Student: The target is an N-acetylglutamate synthase-like GNAT family acetyltransferase from Actinomycetes.

Target sequence: MDDEGDTAAVNEIILRAAEPGEADALTALTRRSKAYWGYPQAMLDRWAEMLTISSATIRDGRVVVAERDGVLAGYYHISGEPPHGELADLFLEPEVIGTGLGRKLWEHAVESACSAGFHTLTLESDPHAEAFYLRMGAERVGEREVAPGRWLPILRATVNMPAS

Starting minibinder: MSDKEFLEDFLESLDFYEKMMEEDFDEEKRKRFREGVKELKKAKSEKEKLRIARRIFDEMLEDEQ

Backbone model:
């Protein structure tokens, strides 16, 4: 029987480890997220391999999904070894962009990284997402040339952990 | 993606590509893009449009990492 007064039924958000069987779903989510921000389908096709998250990555890596009302809504992937790692992915379904779920994923990622012994997380941001990461407390620390004349910002978050 | 789907996607995305190239620091790459778009606008057949669009696309993304 359901508990009375359980407010979890209103837009219930669950954060959990991804399952390897979810690789195709998360890859599709990544592509929908990029498409929402205006990336043309031909570019997403050109980048198909880079936009793929594999079952092996999910099994062996630190990949966390967010579910909203039982439906996958976003995920993140932390890669690398302590003390300096990478936030390799953070993506949301289009319909949950702007709802606060991105902050929940970010906060979970920072806490998880801190617990795992990381001191910093570095990431390369799409330009449209830079403002989000700055609001979360990351700082711009550089840029990388991804093609002649084209640059992506590099950001870094200090995960505020006691030094070991 | 089929040739037809590619051409439709490319034409629908020209504003995105133009903005991307506007911010590219490689002057020769920007010049080639502008000349390609001019050529595309003059093309009369779908076959010719497809050929030009694929060339523009490949040149824009040449050396992406």
């Amino acid at each position: 029987m359901d508990d009375e007064g359980d407010t979890a039924a209103v837009n219930e958000i669950i954060l959990r480890a991804a399952e390897p069987g979810e690789a195709d779903a998360l890859t599709a989510l990544t592509r929908r997220s990029k498409a929402y921000w205006g990336y043309p389908q031909a570019m997403l096709d050109r980048w198909a391999e880079m936009l793929t998250i594999s079952s092996a990555t999910i099994r062996d890596g630190r990949v966390v999904v967010a579910e909203r009302d039982g439906v996958l809504a976003g995920y993140y992937h932390i890669s690398g070894e302590p003390p300096h790692g990478e936030l390799a992915d953070l993506f949301l379904e289009p319909e949950v962009i702007g709802t606060g779920l991105g902050r929940k994923l970010w906060e979970h990622a920072v806490e998880s990284a801190c617990s795992a012994g990381f001191h910093t997380l570095t990431l390369e941001s799409d330009p449209h997402a830079e403002a989000f990461y700055l609001r979360m407390g990351a700082e711009r620390v550089g840029e990388r040339e991804v093609a002649p004349g084209r640059w992506l910002p590099i950001l870094r978050a200090t995960v505020n952990m006691p030094a070991s | 993606m089929s040739d037809k789907e590619f051409l439709e996607d490319f034409l629908e995305s020209l504003d995105f590509y133009e903005k991307m190239m506007e911010e590219d620091f490689d002057e020769e790459k920007r010049k080639r893009f502008r000349e390609g778009v001019k050529e595309l606008k003059k093309a009369k057949s779908e076959k010719e449009k497809l050929r030009i669009a694929r060339r523009i696309f490949d040149e824009m993304l040449e050396d992406e990492q």

All structures and binding outcomes here are computed, and none is measured.

What does the binder mutation pair S13D/E64Y do?

Tutor: Binder Ser13 rests against target Pro40, while binder Glu64 touches target Ala147 and forms a salt bridge with target Arg150. The variant ranks far lower than the start, and the model cannot place it reliably. A charge beside the proline or a bulky ring at position 64 may fit poorly, but the two effects aren't separated.

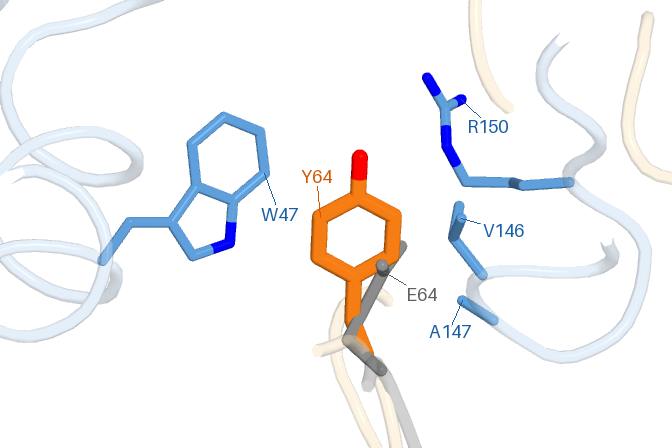
E64Y near target Trp47, Val146, Ala147 and Arg150, with the old side chain gray, the new one orange and target residues blue. Each close-up shows one of several predicted models, with close polar atoms joined by dashes; the text follows the consensus of the predictions, so the two can differ.

Student: So the start remains the parent sequence. What about F6A/F25L?

Tutor: Binder Phe6 touches target Ala42. Binder Phe25 lies against target Trp151 and shares a backbone hydrogen bond with target Gly149. Predicted binding is much weaker, with no dependable bound arrangement. Shrinking both aromatic side chains probably removes useful nonpolar surface, though either could be responsible.

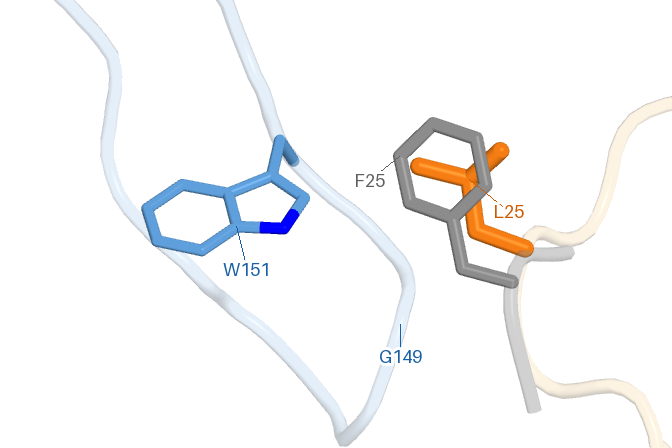
F25L beside target Gly149 and Trp151.

Student: And D63V/E64Q, in the binder's tail?

Tutor: Asp63 touches target Pro148, and Glu64 meets target Ala147 and Arg150. This round ranks about the same, so the parent sequence stays. Neither new residue holds a steady contact, and binder Phe25 loses its backbone bond to target Gly149. Those interactions, including the salt bridge, seem dispensable here.

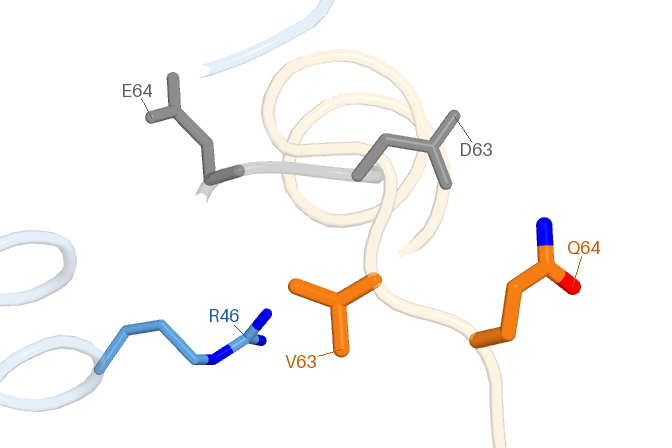
D63V/E64Q with target Arg46, the old binder overlaid on the new pose.

Student: What happens when F25Y/F57Y adds a hydroxyl to each ring?

Tutor: Phe25 meets target Gly149 and Trp151, while Phe57, in the binder's third helix, covers target Ala42, Met43 and Arg46. By the model, the variant is less likely to bind. Tyr25 keeps both neighbors but loses the backbone bond. Tyr57 touches target Ala42 and hydrogen-bonds to its backbone, giving up the other partners. The new bond may not repay what is lost.

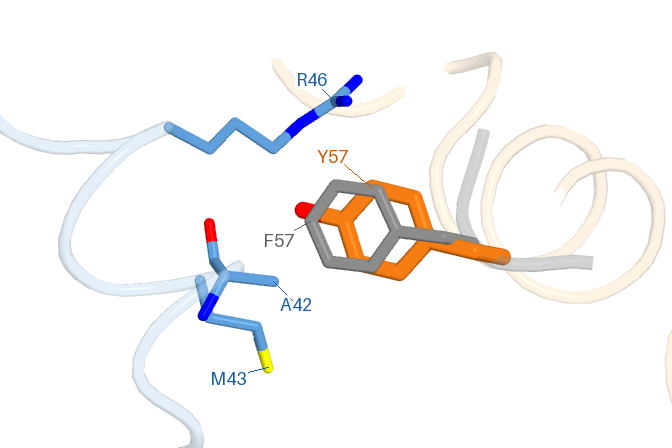
F57Y beside target Ala42, Met43 and Arg46.

Student: How does L61D/E64N fare?

Tutor: Leu61, also in the binder's third helix, lies against target Met43 and Arg46, with a backbone hydrogen bond to the latter. Glu64 pairs with target Arg150. The variant ranks lower. Asp61 forms a salt bridge with target Arg46 but leaves target Met43, and Asn64 has no lasting partner. Covering the methionine may matter more than matching the arginine's charge.

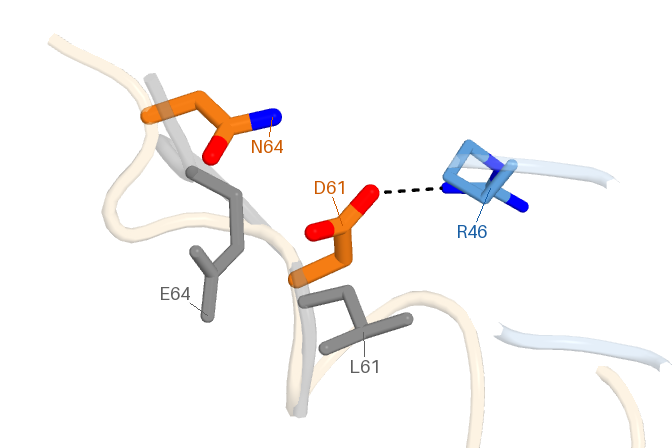
L61D/E64N with target Arg46, the old binder overlaid on the new pose.

Student: What about F16S/D63S?

Tutor: Phe16, in the binder's first helix, spreads across target Gly38, Tyr39, Pro40 and Met43, and Asp63 touches target Pro148. Predicted binding becomes far weaker, and no reliable complex emerges. I suspect the missing ring, since serine cannot cover that surface, but this pair doesn't isolate it.

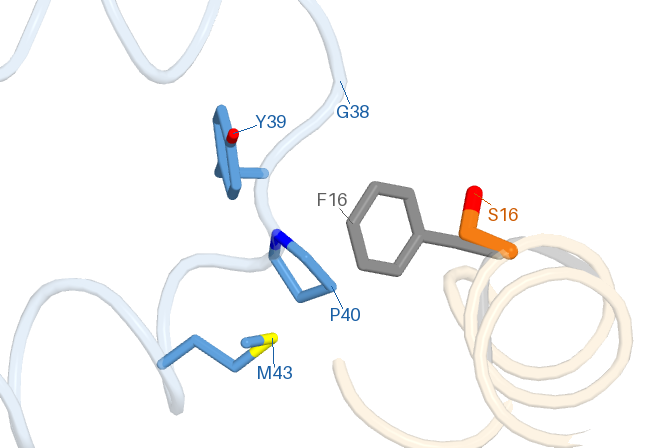
F16S near target Gly38, Tyr39, Pro40 and Met43, the variant overlaid on the earlier pose.

Student: And K38E on its own?

Tutor: Lys38, in the binder's second helix, has no regular target partner. The ranking is essentially unchanged, and the mutation isn't kept. Glu38 finds no partner either, which probably explains why the charge reversal is tolerated, although binder Phe25 loses contact with target Trp151.

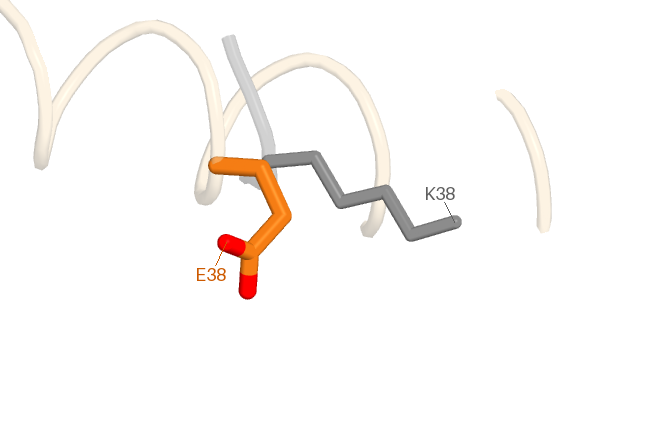
K38E, with no target residue near enough to draw.

Student: What does F16L do?

Tutor: It replaces the ring lying over target Gly38, Tyr39, Pro40 and Met43. The model finds this variant much less likely to bind and gives it no convincing placement. Here position 16 is isolated. Leucine is hydrophobic too, so the target loop apparently needs the size or flat face of phenylalanine.

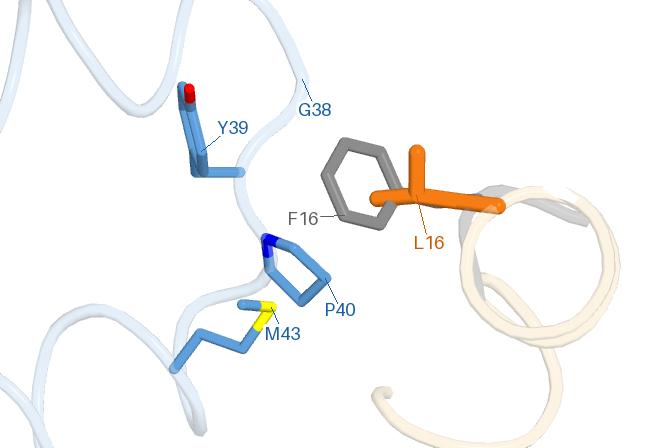
F16L beside target Gly38, Tyr39, Pro40 and Met43.

Student: What comes of D26N/D63G?

Tutor: Both sit in binder loops. Asp26 grazes target Pro148 and Gly149, and Asp63 rests on that same proline. The variant ranks higher and becomes the parent sequence. Asn26 still only grazes its neighbors, while Gly63 brushes target Val146, Ala147 and Pro148, so the contacts don't explain the gain. Less negative charge or a more flexible tail might help.

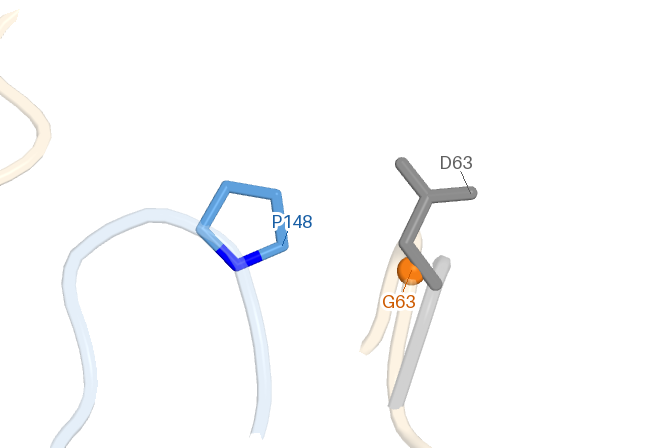
D63G beside target Pro148.

Student: With those two carried forward, what about D9N/E23H?

Tutor: Both are in the binder's first helix. Asp9 hydrogen-bonds to the backbone of target Gln41 and Ala42, while Glu23 hardly reaches target Gly149. This pair ranks far lower. Asn9 loses those bonds, and His23 stays marginal. A carboxylate suits the exposed backbone NH groups where a target helix begins, so neutralizing it is a plausible cause, though the histidine may contribute.

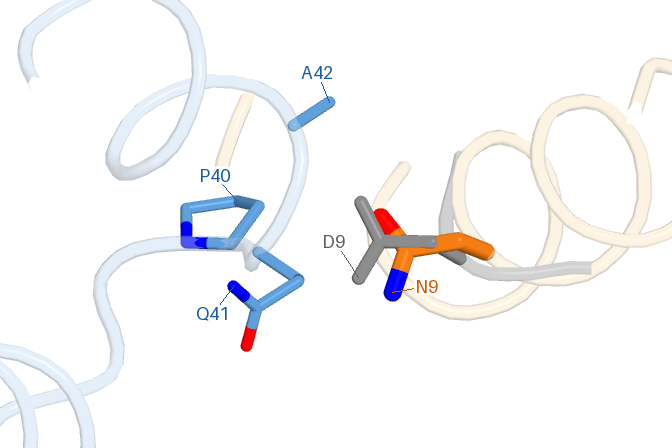
D9N beside target Pro40, Gln41 and Ala42.

Student: And E64V/Q65A?

Tutor: Glu64 makes the salt bridge to target Arg150, and Gln65 touches target Val146 and shares a backbone hydrogen bond with it. Predicted binding is weaker. Neither replacement stays in contact, and binder Asp24 leaves target Gly149. Since losing the salt bridge is tolerated in D63V/E64Q, the wider release of the tail may be the cost.

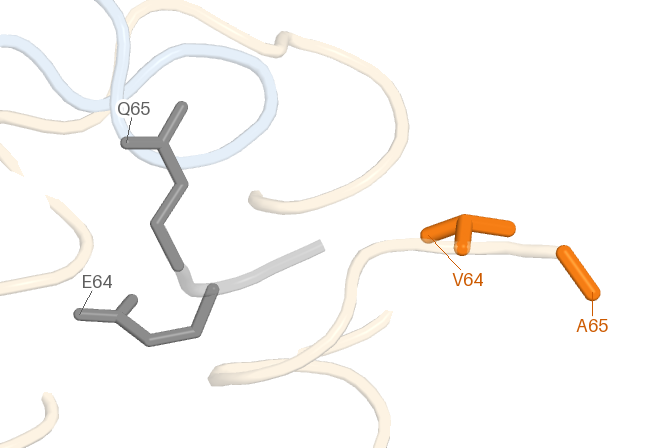
E64V/Q65A, the old binder overlaid on the new pose, with no target residue near enough to draw.

Student: How about D24Q?

Tutor: Asp24, at the end of the binder's first helix, touches target Gly149. With glutamine, predicted binding is stronger, and this becomes the parent sequence. Gln24 lies against target Pro127, Arg150 and Leu152, hydrogen-bonds to that arginine, and pairs backbone to backbone with target Trp151. The longer, neutral side chain probably lets the helix end settle against the target strand.

The neighbors shift too. Binder Met20 gains target Trp47, binder Glu23 gains target Pro127, and binder Phe25 trades target Gly149 for Arg150, while binder Phe16 loses target Met43.

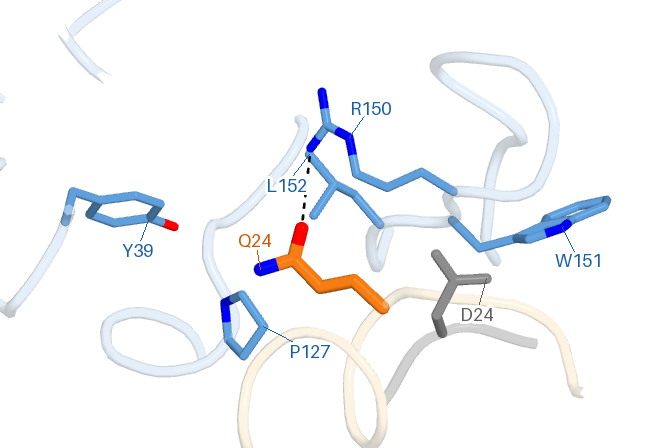
D24Q with target Tyr39, Pro127, Arg150, Trp151 and Leu152, the old binder overlaid on the new pose.

Student: What does F25Y alone do to this parent sequence?

Tutor: Phe25 now leans on target Arg150. The mutation makes the design less likely to bind, by the model. Tyr25 keeps that contact, so the local picture offers no explanation. Farther away, binder Asp58 gains a salt bridge with target Arg46, but binder Asp9 loses its hold on target Gln41, which may matter more.

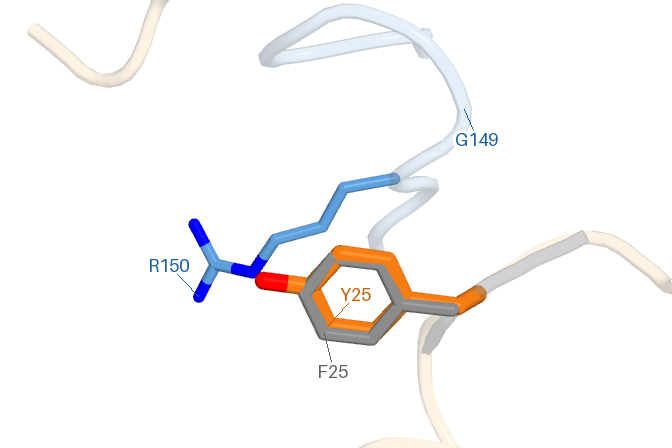
F25Y beside target Gly149 and Arg150.

Student: And E23L/N26D?

Tutor: Glu23 touches target Pro127, and Asn26 now meets target Gly149, with a hydrogen bond between their backbones. The result ranks much lower. Leu23 only skims the proline, and Asp26 keeps its contact but loses the bond, although binder Glu64 gains one to target Trp47. Either mutation could unsettle the turn after the binder's first helix.

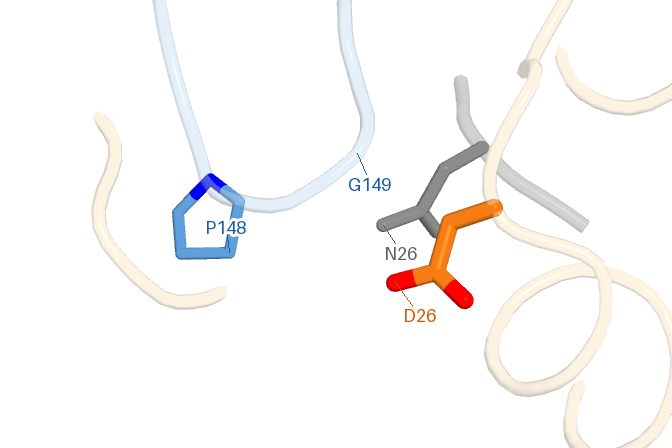
N26D beside target Pro148 and Gly149.

Student: What happens with F25D?

Tutor: It puts an acid in place of the ring resting on target Arg150. Predicted binding is far weaker. Asp25 forms no salt bridge and merely brushes target Gly149. Despite some new contacts elsewhere, binder Met20 loses target Trp47, and binder Glu23 and Gln24 lose target Pro127. The ring likely helps seat this whole stretch.

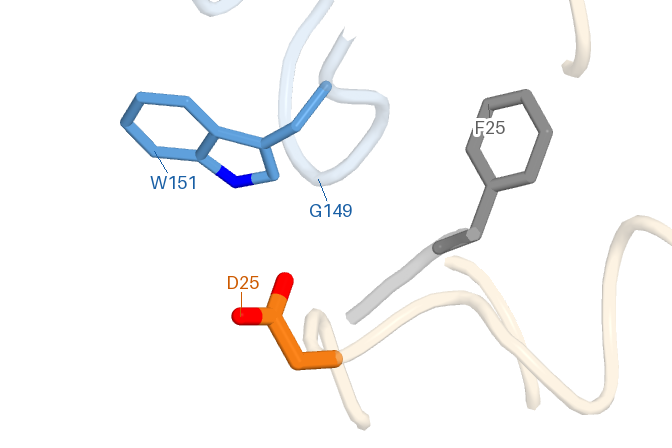
F25D with target Gly149 and Trp151, the old binder overlaid on the new pose.

Student: How does M20F/Q24N compare?

Tutor: Met20, in the binder's first helix, touches target Met43 and Trp47, while Gln24 spans target Pro127 and Arg150 through Leu152. This round ranks lower. Phe20 keeps target Met43 but swaps Trp47 for Arg150. Asn24 still touches target Arg150 and pairs with the Trp151 backbone, but loses the hydrogen bond to the arginine and no longer reaches target Pro127 or Leu152. The amide may be too short, or the ring too rigid.

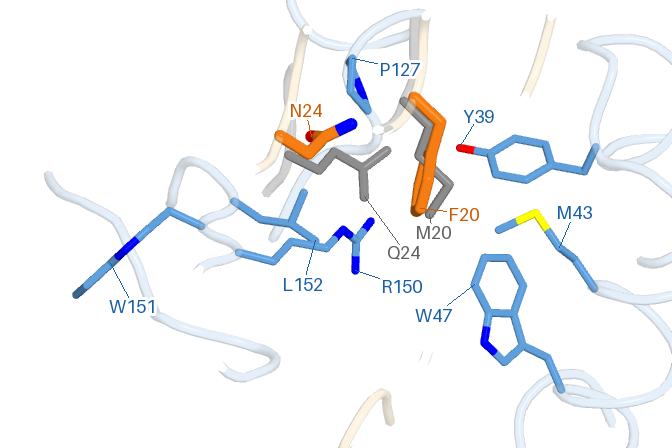
M20F/Q24N among target Met43, Trp47, Pro127, Arg150, Trp151 and Leu152.

Student: What about F25Y/Q65R?

Tutor: Phe25 sits against target Arg150, and Gln65 now only skims target Arg46, Trp47 and Met50. The model rates the pair less likely to bind. Both replacements keep similar contacts, but binder Glu23 loses target Pro127. F25Y alone also ranks lower, so the tyrosine may be enough to account for this.

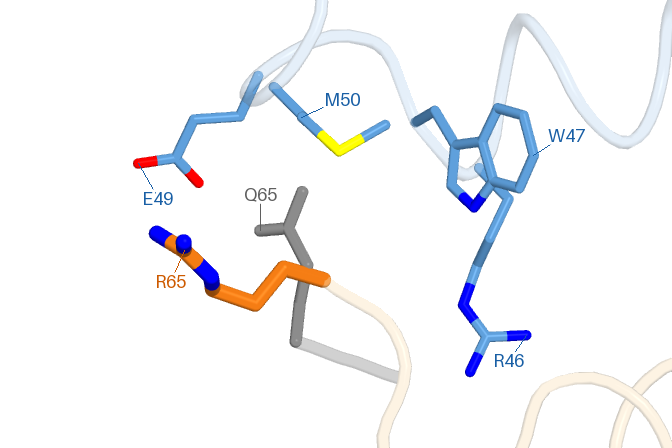
Q65R near target Arg46, Trp47, Glu49 and Met50.

Student: And K29V?

Tutor: Lys29 reaches from the binder's second helix to hydrogen-bond with the backbone of target Pro148. Valine gives weaker predicted binding. It makes only glancing contact with target Pro148 and Gly149, and binder Met20 loses target Trp47, though binder Asp58 gains a salt bridge to target Arg46. A short nonpolar side chain cannot supply lysine's hydrogen bond, which probably helps position the binder.

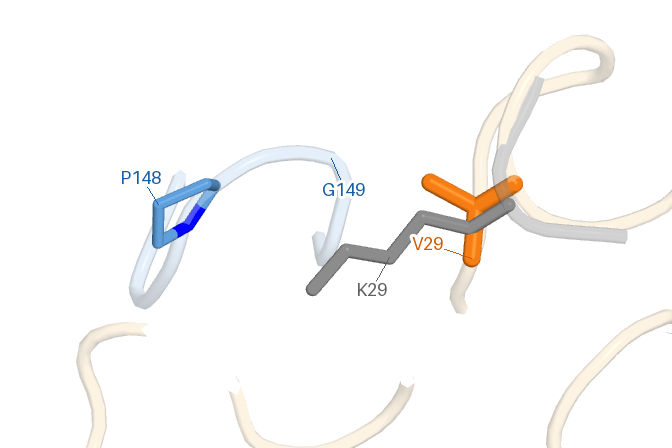
K29V beside target Pro148 and Gly149.

Student: Which design comes out best overall?

Tutor: The one carrying D24Q/D26N/D63G. It ranks far higher than the start, and its interface is predicted with confidence.

Final sequence: MSDKEFLEDFLESLDFYEKMMEEQFNEEKRKRFREGVKELKKAKSEKEKLRIARRIFDEMLEGEQ

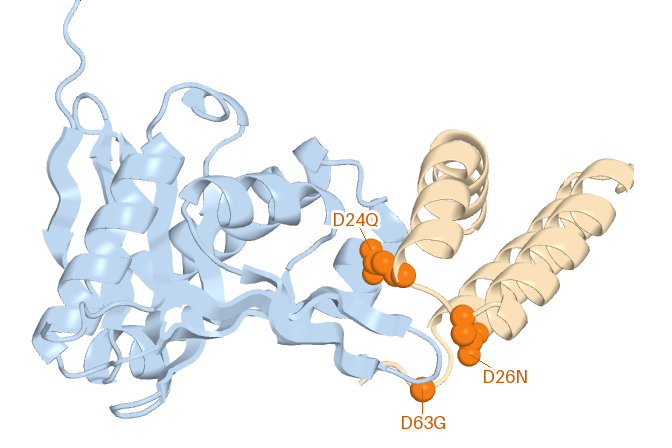
The final complex, with the target pale blue, the binder pale orange and side chains that differ from the start as orange spheres.

Student: What does this target want from a binder?

Tutor: The predictions favor phenylalanine at binder position 16, over target Gly38 to Pro40, and at 25, against target Arg150. They also favor glutamine's long, neutral side chain at 24, reaching target Pro127 and the Arg150 strand, and lysine at 29, bonding to the backbone of target Pro148. Single mutations support each of these.

Paired mutations suggest, less firmly, keeping binder Asp9 at the start of the target helix, and nonpolar binder Phe6, Met20, Phe57 and Leu61 along target Ala42 to Trp47. Binder Asn26 and Gly63 are favored together, and binder Glu23 may help at target Pro127.

The changes to avoid, by the model, are a smaller side chain at 16, a hydroxyl or acid at 25, and valine at 29. Trading nonpolar contact for an acid near the target's arginines is also disfavored, even where a salt bridge forms.